Designing an antibody Fv against SR1P

The target is the GapA-binding peptide SR1P from Bacillaceae: MEANKKWLSIPKEIRSELINNVFCRNCSDVVAIESFTIEDNQFGIVLKGKCQQCGHAVARVIESE

We start from this Fv, numbered sequentially along each chain, with H: and L: setting its heavy and light residues apart from the target's: VH: QITLKESGPTLVKPTQTLTLTCTFSGFSLTDIGMHLSWIRQPPGKALEWLALIMDNGEKRNNPSLKSRLTVTKDTSKNQVVLTMTNMDPVDTATYYCARNFNIYYFDYWGQGTLVTVSS VL: DIQMTQSPSSLSTSVGDRVTITCRASQGNGKGLAWYQQKPGKAPKLLIYEAFILRSGVASRFSGSGSGTDFTFTISSLQPEDVATYFCQQFYRMVFTFGQGTKLEIK

Here is the predicted structure of the unmutated complex.
Amino acid sequence: MEANKKWLSIPKEIRSELINNVFCRNCSDVVAIESFTIEDNQFGIVLKGKCQQCGHAVARVIESE
Amino acid sequence: QITLKESGPTLVKPTQTLTLTCTFSGFSLTDIGMHLSWIRQPPGKALEWLALIMDNGEKRNNPSLKSRLTVTKDTSKNQVVLTMTNMDPVDTATYYCARNFNIYYFDYWGQGTLVTVSS
Amino acid sequence: DIQMTQSPSSLSTSVGDRVTITCRASQGNGKGLAWYQQKPGKAPKLLIYEAFILRSGVASRFSGSGSGTDFTFTISSLQPEDVATYFCQQFYRMVFTFGQGTKLEIK
Repeated sequence: MEANKKWLSIPKEIRSELINNVFCRNCSDVVAIESFTIEDNQFGIVLKGKCQQCGHAVARVIESE
Repeated sequence: QITLKESGPTLVKPTQTLTLTCTFSGFSLTDIGMHLSWIRQPPGKALEWLALIMDNGEKRNNPSLKSRLTVTKDTSKNQVVLTMTNMDPVDTATYYCARNFNIYYFDYWGQGTLVTVSS
Repeated sequence: DIQMTQSPSSLSTSVGDRVTITCRASQGNGKGLAWYQQKPGKAPKLLIYEAFILRSGVASRFSGSGSGTDFTFTISSLQPEDVATYFCQQFYRMVFTFGQGTKLEIK
């Protein structure tokens, strides 16, 4: 709940940029994340989901503020 | 508070192996999205990325340096070690360790250590 | 090889002036571009990531723009504390590539 509020507080255009800039270890490239959940961590929030190209697990940390 | 500090010898002779240690605090290399790189800067020249060790232990080396580089981590000590073989005077530089943020960017840097290679 | 070319290599201007520095990548995907400030004897400091996003705590006079292989860094009104070397950095195909830097001085 709190992590979702932090995520939704980010402007829609920035959120779109963030989901399209995730590192995939299997592809060794920047990919889009899909089917993701949003979690709190000590640095802000983490998007955890799947690589759009290969389906492997990927994550992106988003710094608070 | 996030800090990183490089330690190791400041003088090395040609052909010797350089070993540098990065000691860090305020994060763990087991935290998701937290990775560490070594980067060097010859006096008056551009920065050059050397090697990366990821949160899951995967490693990547700058391909221009081939197999000269080895990077390892000791998560119990919050340390990463760089080993660089066959040092040459052209390798004289300030060596930095830096945290990778989401792999792309270097958001926290150590102060750097100057390593001089001379005969 | 991937190369990052900055222009100009050095710049001398006055307090209050607008400063513009460009960075061109020989290859790239328009993603993962960062700008750093480095003062003599100090480690680099990350100012801008993803081409235009200011890091928390960075003064609003700094900005970035661009896409593809061409990027611009701007200081809207130069301050005395901005004397430093500035450089760009790209992550592309598992390689981190830095620009050669732009040395900024005050007349």

Every structure here is computed, and every effect on binding is a model's judgment of that structure's interface rather than a measurement.

Our first candidate is H:I32L/L:N29I. In CDR-H1, H:I32 rests against the target's V46 and A59, while L:N29 only grazes D29. The pair ranks worse, so the starting design remains the parent sequence, our best so far. The leucine keeps A59 but loses V46, and L:I29 finds no lasting partner. Isoleucine's shape may fit this hydrophobic patch better, though either change could be responsible.

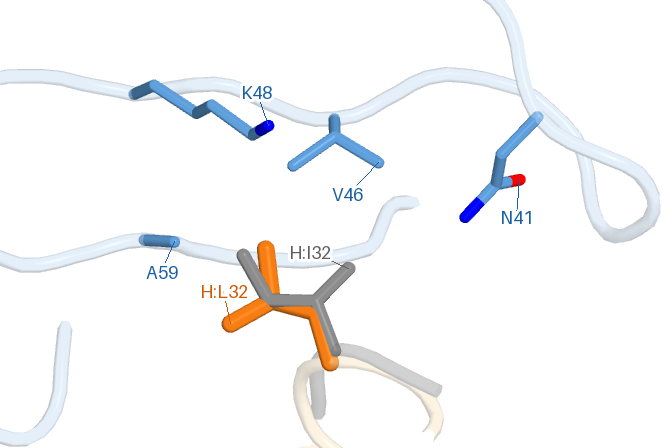
H:I32L beside N41, V46, K48 and A59, with the old side chain gray, the new one orange and target residues blue. Here and below, any dashes link polar atoms that lie close in one sampled model; only those that persist from model to model count as bonds in the text.

Next comes H:D31G/L:N29D. H:D31 hydrogen-bonds to Q42, and L:N29 lies near D29. This is a poorer predicted binder, and we set it aside. Glycine gives up the hydrogen bond, neighboring H:I32 loses V46, and the new aspartate faces a like charge in the target's D29. Both changes plausibly cost something.

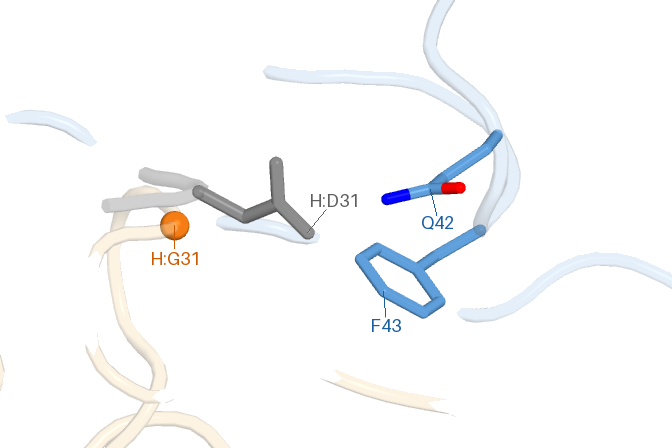
H:D31G with target residues Q42 and F43.

Now consider H:G33E, at a glycine that just brushes V61. It ranks better and becomes the parent sequence. The glutamate lies along A59 and V61 and forms a salt bridge with R25. The gain probably comes from using the whole side chain, with its carbons covering nonpolar surface and its tip meeting an opposite charge.

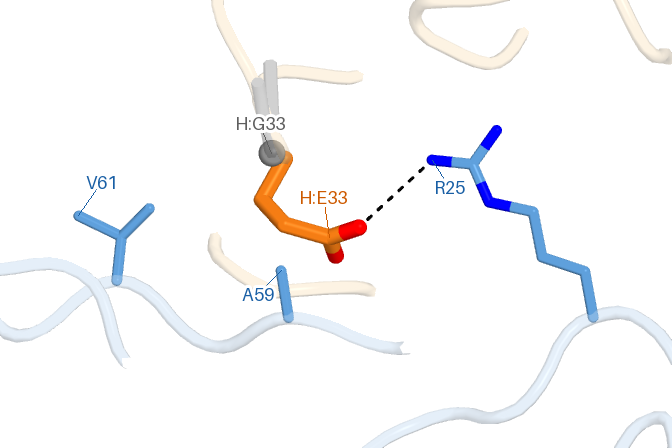
H:G33E with target residues R25, A59 and V61.

In H:D31W/L:F52S, we replace an aspartate that now leans on F43 and a CDR-L2 phenylalanine that touches E17. The changes are predicted to be damaging and are dropped. The tryptophan only skims Q42, the serine has no stable contact, and the Fv shifts on the target, separating H:F27 from F43 and H:N102 from R60. Added bulk at one site or a missing ring at the other could be unsettling the fit.

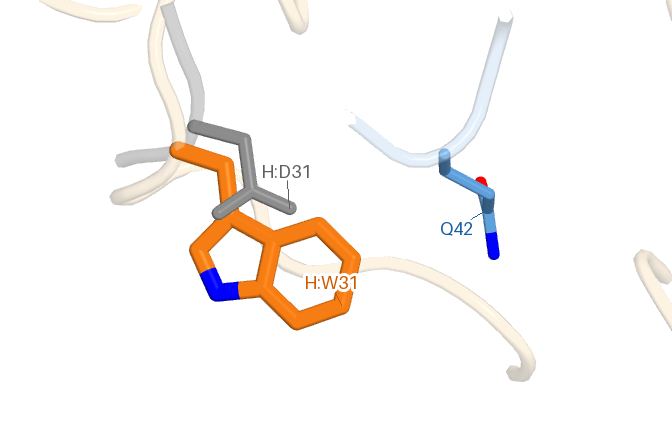
H:D31W near target Q42, with the old binder laid onto the new pose.

Take H:D107S/L:I53L. H:D107 sits close to the similarly charged E63, and L:I53 contacts I14 and E17. The ranking hardly moves, so the parent sequence stays. Serine removes the charge conflict, while leucine holds I14 but lets go of E17. The effects may cancel, or both may be small.

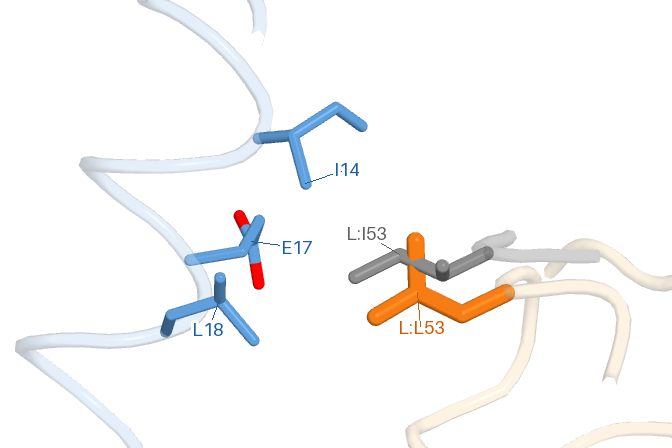
L:I53L with target residues I14, E17 and L18.

We turn to H:Y105L/L:K31E. The tyrosine makes glancing contact with R60; the lysine bonds to the backbone of N20 and lies against N21 and V30. The pair is predicted to be tolerated, but is not adopted. The leucine makes no lasting contact and the glutamate retains only V30. A new salt bridge from L:R55 to E63 may offset the losses.

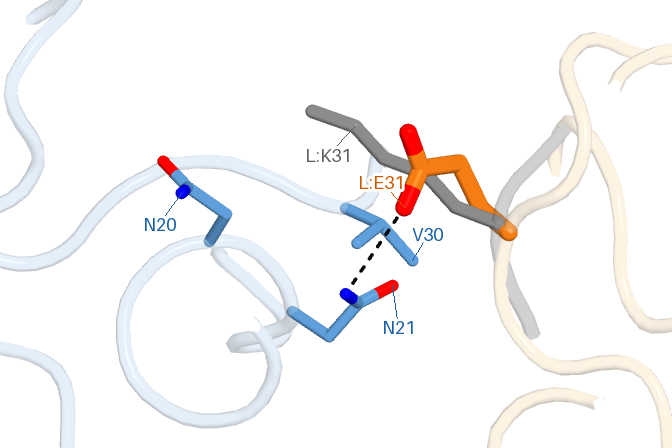
L:K31E with target residues N20, N21 and V30.

What about H:Y105D alone, putting an acid where the tyrosine brushes R60? It ranks about the same, and we keep the tyrosine. No salt bridge forms, nor any other steady contact. With leucine also tolerated, this position seems to contribute little.

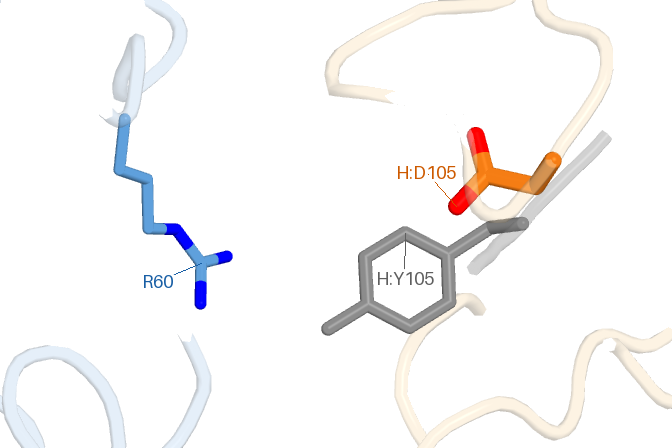
H:Y105D with target residue R60.

The next candidate is H:N102I/L:Y49S. In CDR-H3, H:N102 sits against R60 and V61 and hydrogen-bonds to the V61 backbone; the framework residue L:Y49 scarcely reaches R60. By the model, this one is less likely to bind, and we discard it. Isoleucine keeps only R60, and the serine is out of contact. An aliphatic side chain cannot replace an amide's hydrogen bonding, which may explain part of the decline.

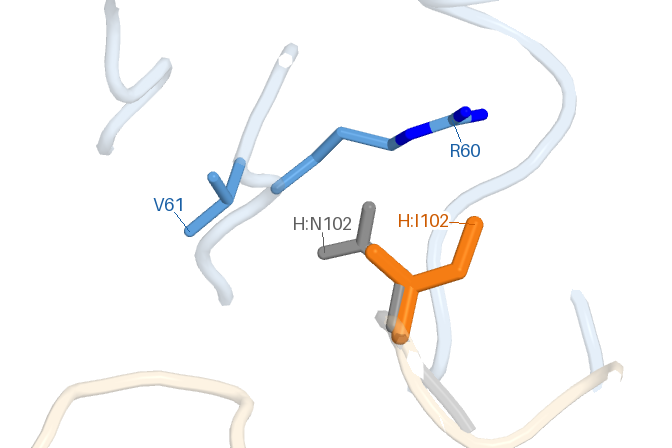
H:N102I with target residues R60 and V61.

H:N56W/H:N102E changes that asparagine again, along with one in CDR-H2 that hydrogen-bonds to R25. It ranks worse and is not kept. The glutamate preserves the V61 backbone bond and adds a salt bridge to R60, while the tryptophan covers F23 and R25. However, H:E33 loses its bridge to R25. Disturbing the polar contacts around that arginine may outweigh the additions.

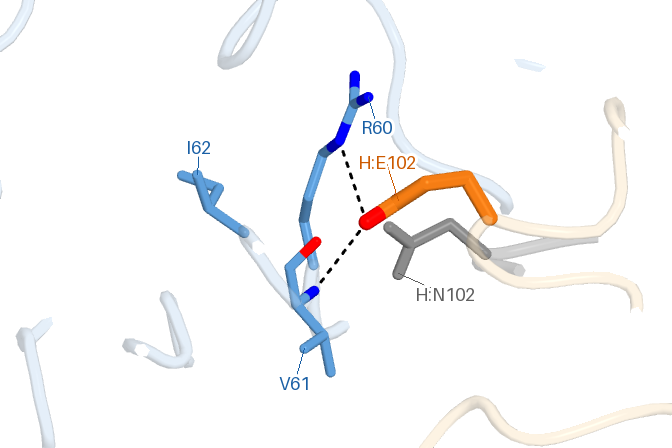
H:N102E with target residues R60, V61 and I62.

Now we try H:E58R/H:Y104F. H:E58 has no regular partner, whereas H:Y104 nestles among N21, V22, F23 and V30, hydrogen-bonding to the backbone from N21 to F23. The result is a better predicted binder, and both changes go forward. Phenylalanine fills the same site without those hydrogen bonds. The arginine bonds to S28 and the R25 backbone, and H:M54 settles against R25 as H:N56 releases it. These new CDR-H2 contacts could explain the gain, but we cannot separate the two changes.

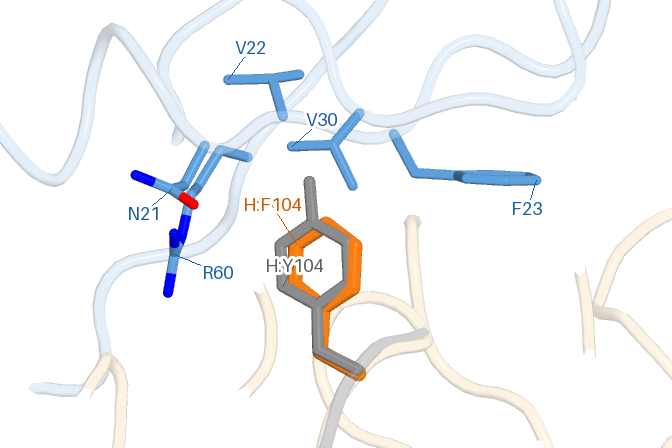
H:Y104F with target residues N21, V22, F23, V30 and R60.

H:M54E replaces that methionine, which touches F23 and R25. Predicted binding is about level, and the parent sequence stands. The glutamate forms a salt bridge with R25, but the F23 contact goes, as does the bond from H:R58 to S28. It looks like an even trade.

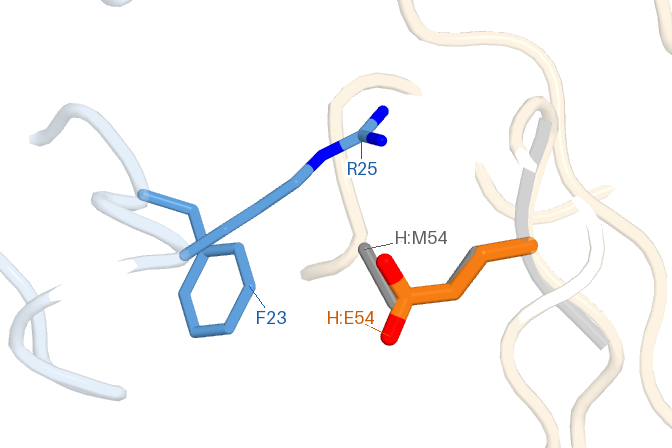
H:M54E with target residues F23 and R25.

Consider H:D55E/L:S56V. The aspartate is salt-bridged to R25, and the serine lightly touches E65. These changes are predicted to be tolerated, with no gain to carry forward. The longer acid keeps the bridge, and valine rests against E65. At H:55, charge seems to matter more than exact length.

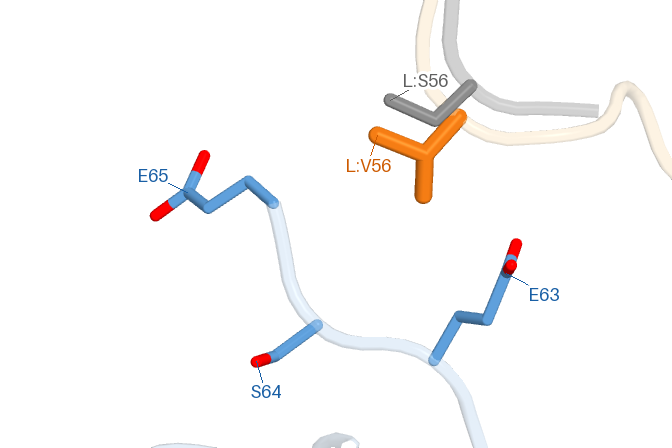
L:S56V with target residues E63, S64 and E65.

Back in CDR-H1, H:D31S/H:M34F alters residues that both contact F43. It is predicted to destabilize the complex, so we leave it. The phenylalanine still meets F43, but the serine does not. Nearby, H:F27 loses F43, H:I32 loses V46, and the bridge from H:E33 to R25 breaks. This suggests that the loop fits as a unit, so local changes spread to their neighbors.

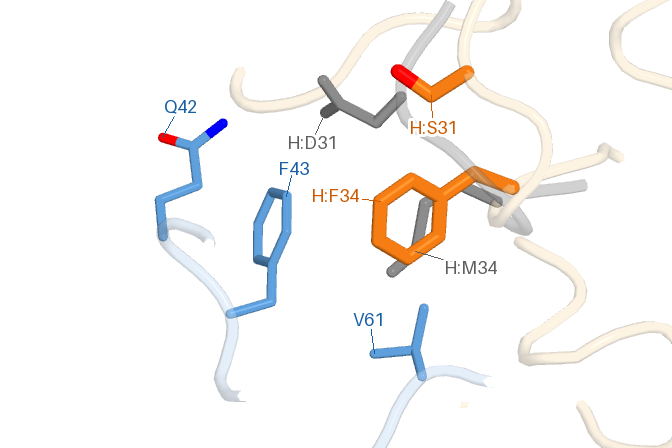
H:D31S/H:M34F with target residues Q42, F43 and V61.

H:Y108F removes the hydroxyl from a tyrosine in marginal contact with E63. The candidate ranks alongside the parent sequence, which we retain. Phenylalanine makes no steady contact, and E63 parts from both its salt-bridge partner H:R99 and the like-charged H:D107. Losing an attraction and a repulsion together may leave little net effect.

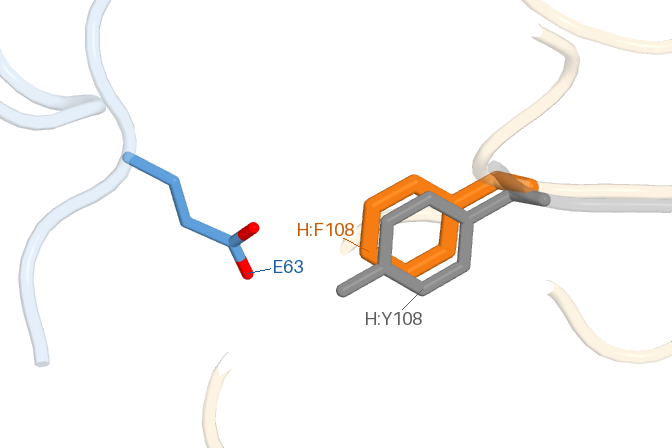
H:Y108F with target residue E63.

Next is H:I103V/H:F104T. The isoleucine touches F23, and the phenylalanine lies among N21, V22, F23 and V30. The pair is predicted to be advantageous and enters the parent sequence. Valine keeps F23, while threonine only grazes V30. H:N102 moves its hydrogen bond from the backbone of V61 to that of N21, and L:F91 gains V30. Smaller side chains may let the loop settle more comfortably, but the contacts alone do not explain the improvement.

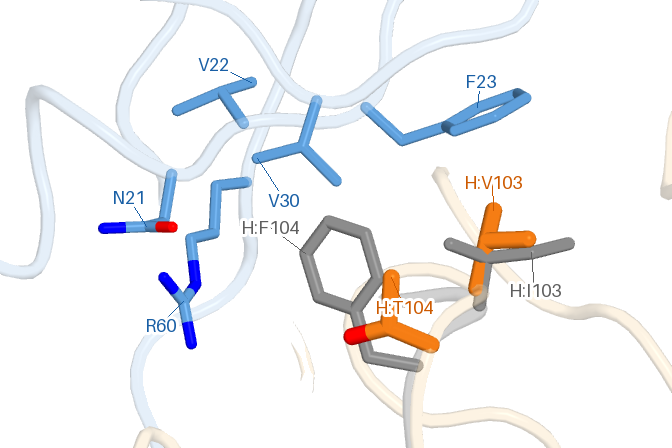
H:I103V/H:F104T with target residues N21, V22, F23, V30 and R60.

We move to H:M54K/L:E50T. The methionine lies against F23 and R25. The glutamate bridges to R60 and touches N21 and the like-charged E17. This candidate ranks far worse and is rejected. The lysine has no stable contact, and both H:E33 and H:D55 lose their bridges to R25. Threonine keeps N21 but offers R60 only a hydrogen bond. A likely reading is that charge pairing suffers at both arginines, with a positive charge added near one and a negative charge removed from the other.

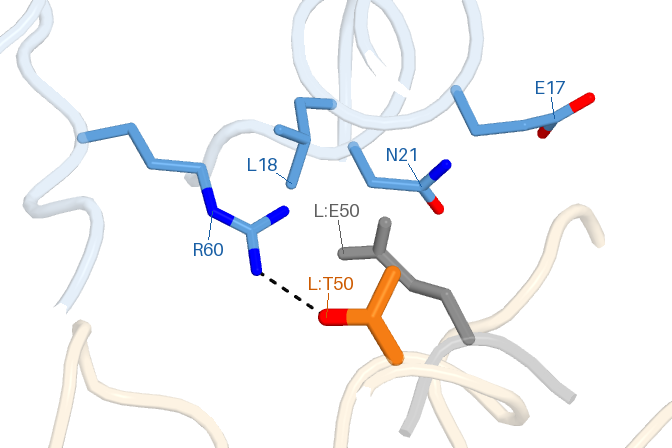
L:E50T with target residues E17, L18, N21 and R60.

In H:G26V/H:I32V, the glycine starts at the fringe of F43 and the isoleucine on V46 and A59. The model finds this less likely to bind, and the parent sequence is unchanged. H:V26 gains no partner, while H:V32 contacts F43 instead of its old patch, and H:D31 and H:M34 lose F43. The shorter side chain or the loss of glycine's flexibility may have rearranged the loop.

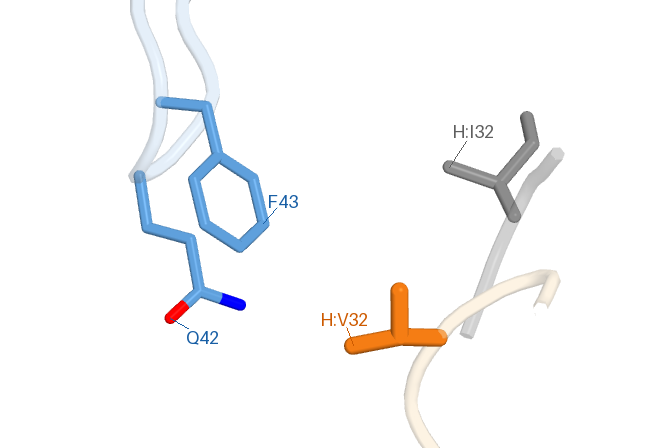
H:I32V near target Q42 and F43, with the old binder laid onto the new pose.

The best design overall therefore carries H:G33E/H:E58R/H:I103V/H:Y104T. It ranks far better than the start, and its interface is predicted with confidence. Here is its sequence: VH: QITLKESGPTLVKPTQTLTLTCTFSGFSLTDIEMHLSWIRQPPGKALEWLALIMDNGRKRNNPSLKSRLTVTKDTSKNQVVLTMTNMDPVDTATYYCARNFNVTYFDYWGQGTLVTVSS VL: DIQMTQSPSSLSTSVGDRVTITCRASQGNGKGLAWYQQKPGKAPKLLIYEAFILRSGVASRFSGSGSGTDFTFTISSLQPEDVATYFCQQFYRMVFTFGQGTKLEIK

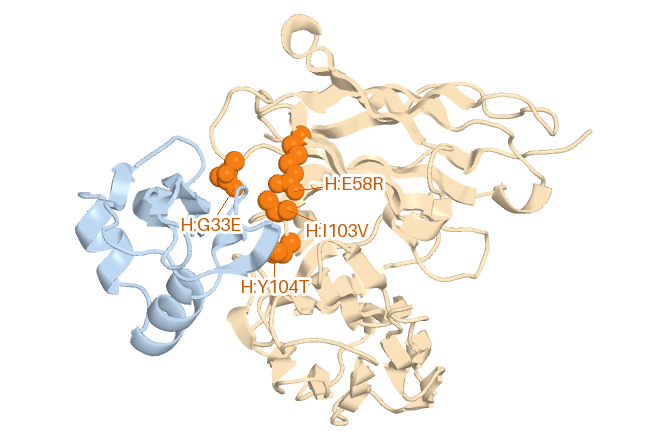
The final complex, with the target pale blue, the binder pale orange and side chains that differ from the start as orange spheres.

So what does SR1P want from a binder? The predictions favor acids around R25, supplied by H:E33 and by aspartate or glutamate at H:55. H:G33E is the only gain traced to a single change, and every candidate that breaks its salt bridge ranks worse. Methionine or glutamate suits H:54, and the favored design has arginine at H:58 bonding to S28 and the R25 backbone. It also keeps L:E50 paired with R60, and a small, neutral hydrogen-bonding side chain, asparagine, at H:102.

For the nonpolar surfaces, the predictions favor keeping H:I32 on V46 and A59, and H:F27, H:D31 and H:M34 around F43. F23 is covered by the hydrophobic H:M54, H:V103, L:F91 and L:M94. Valine and threonine together at H:103 and H:104 are preferred to the larger pair they replace, while H:105, H:107 and H:108 accept the changes tried without benefit.

The model argues most strongly against combining lysine at H:54 with loss of the acid at L:50. It also disfavors every candidate that replaces H:D31, H:I32 or H:N102, although those changes always come with a second one, so the caution about each position remains an inference.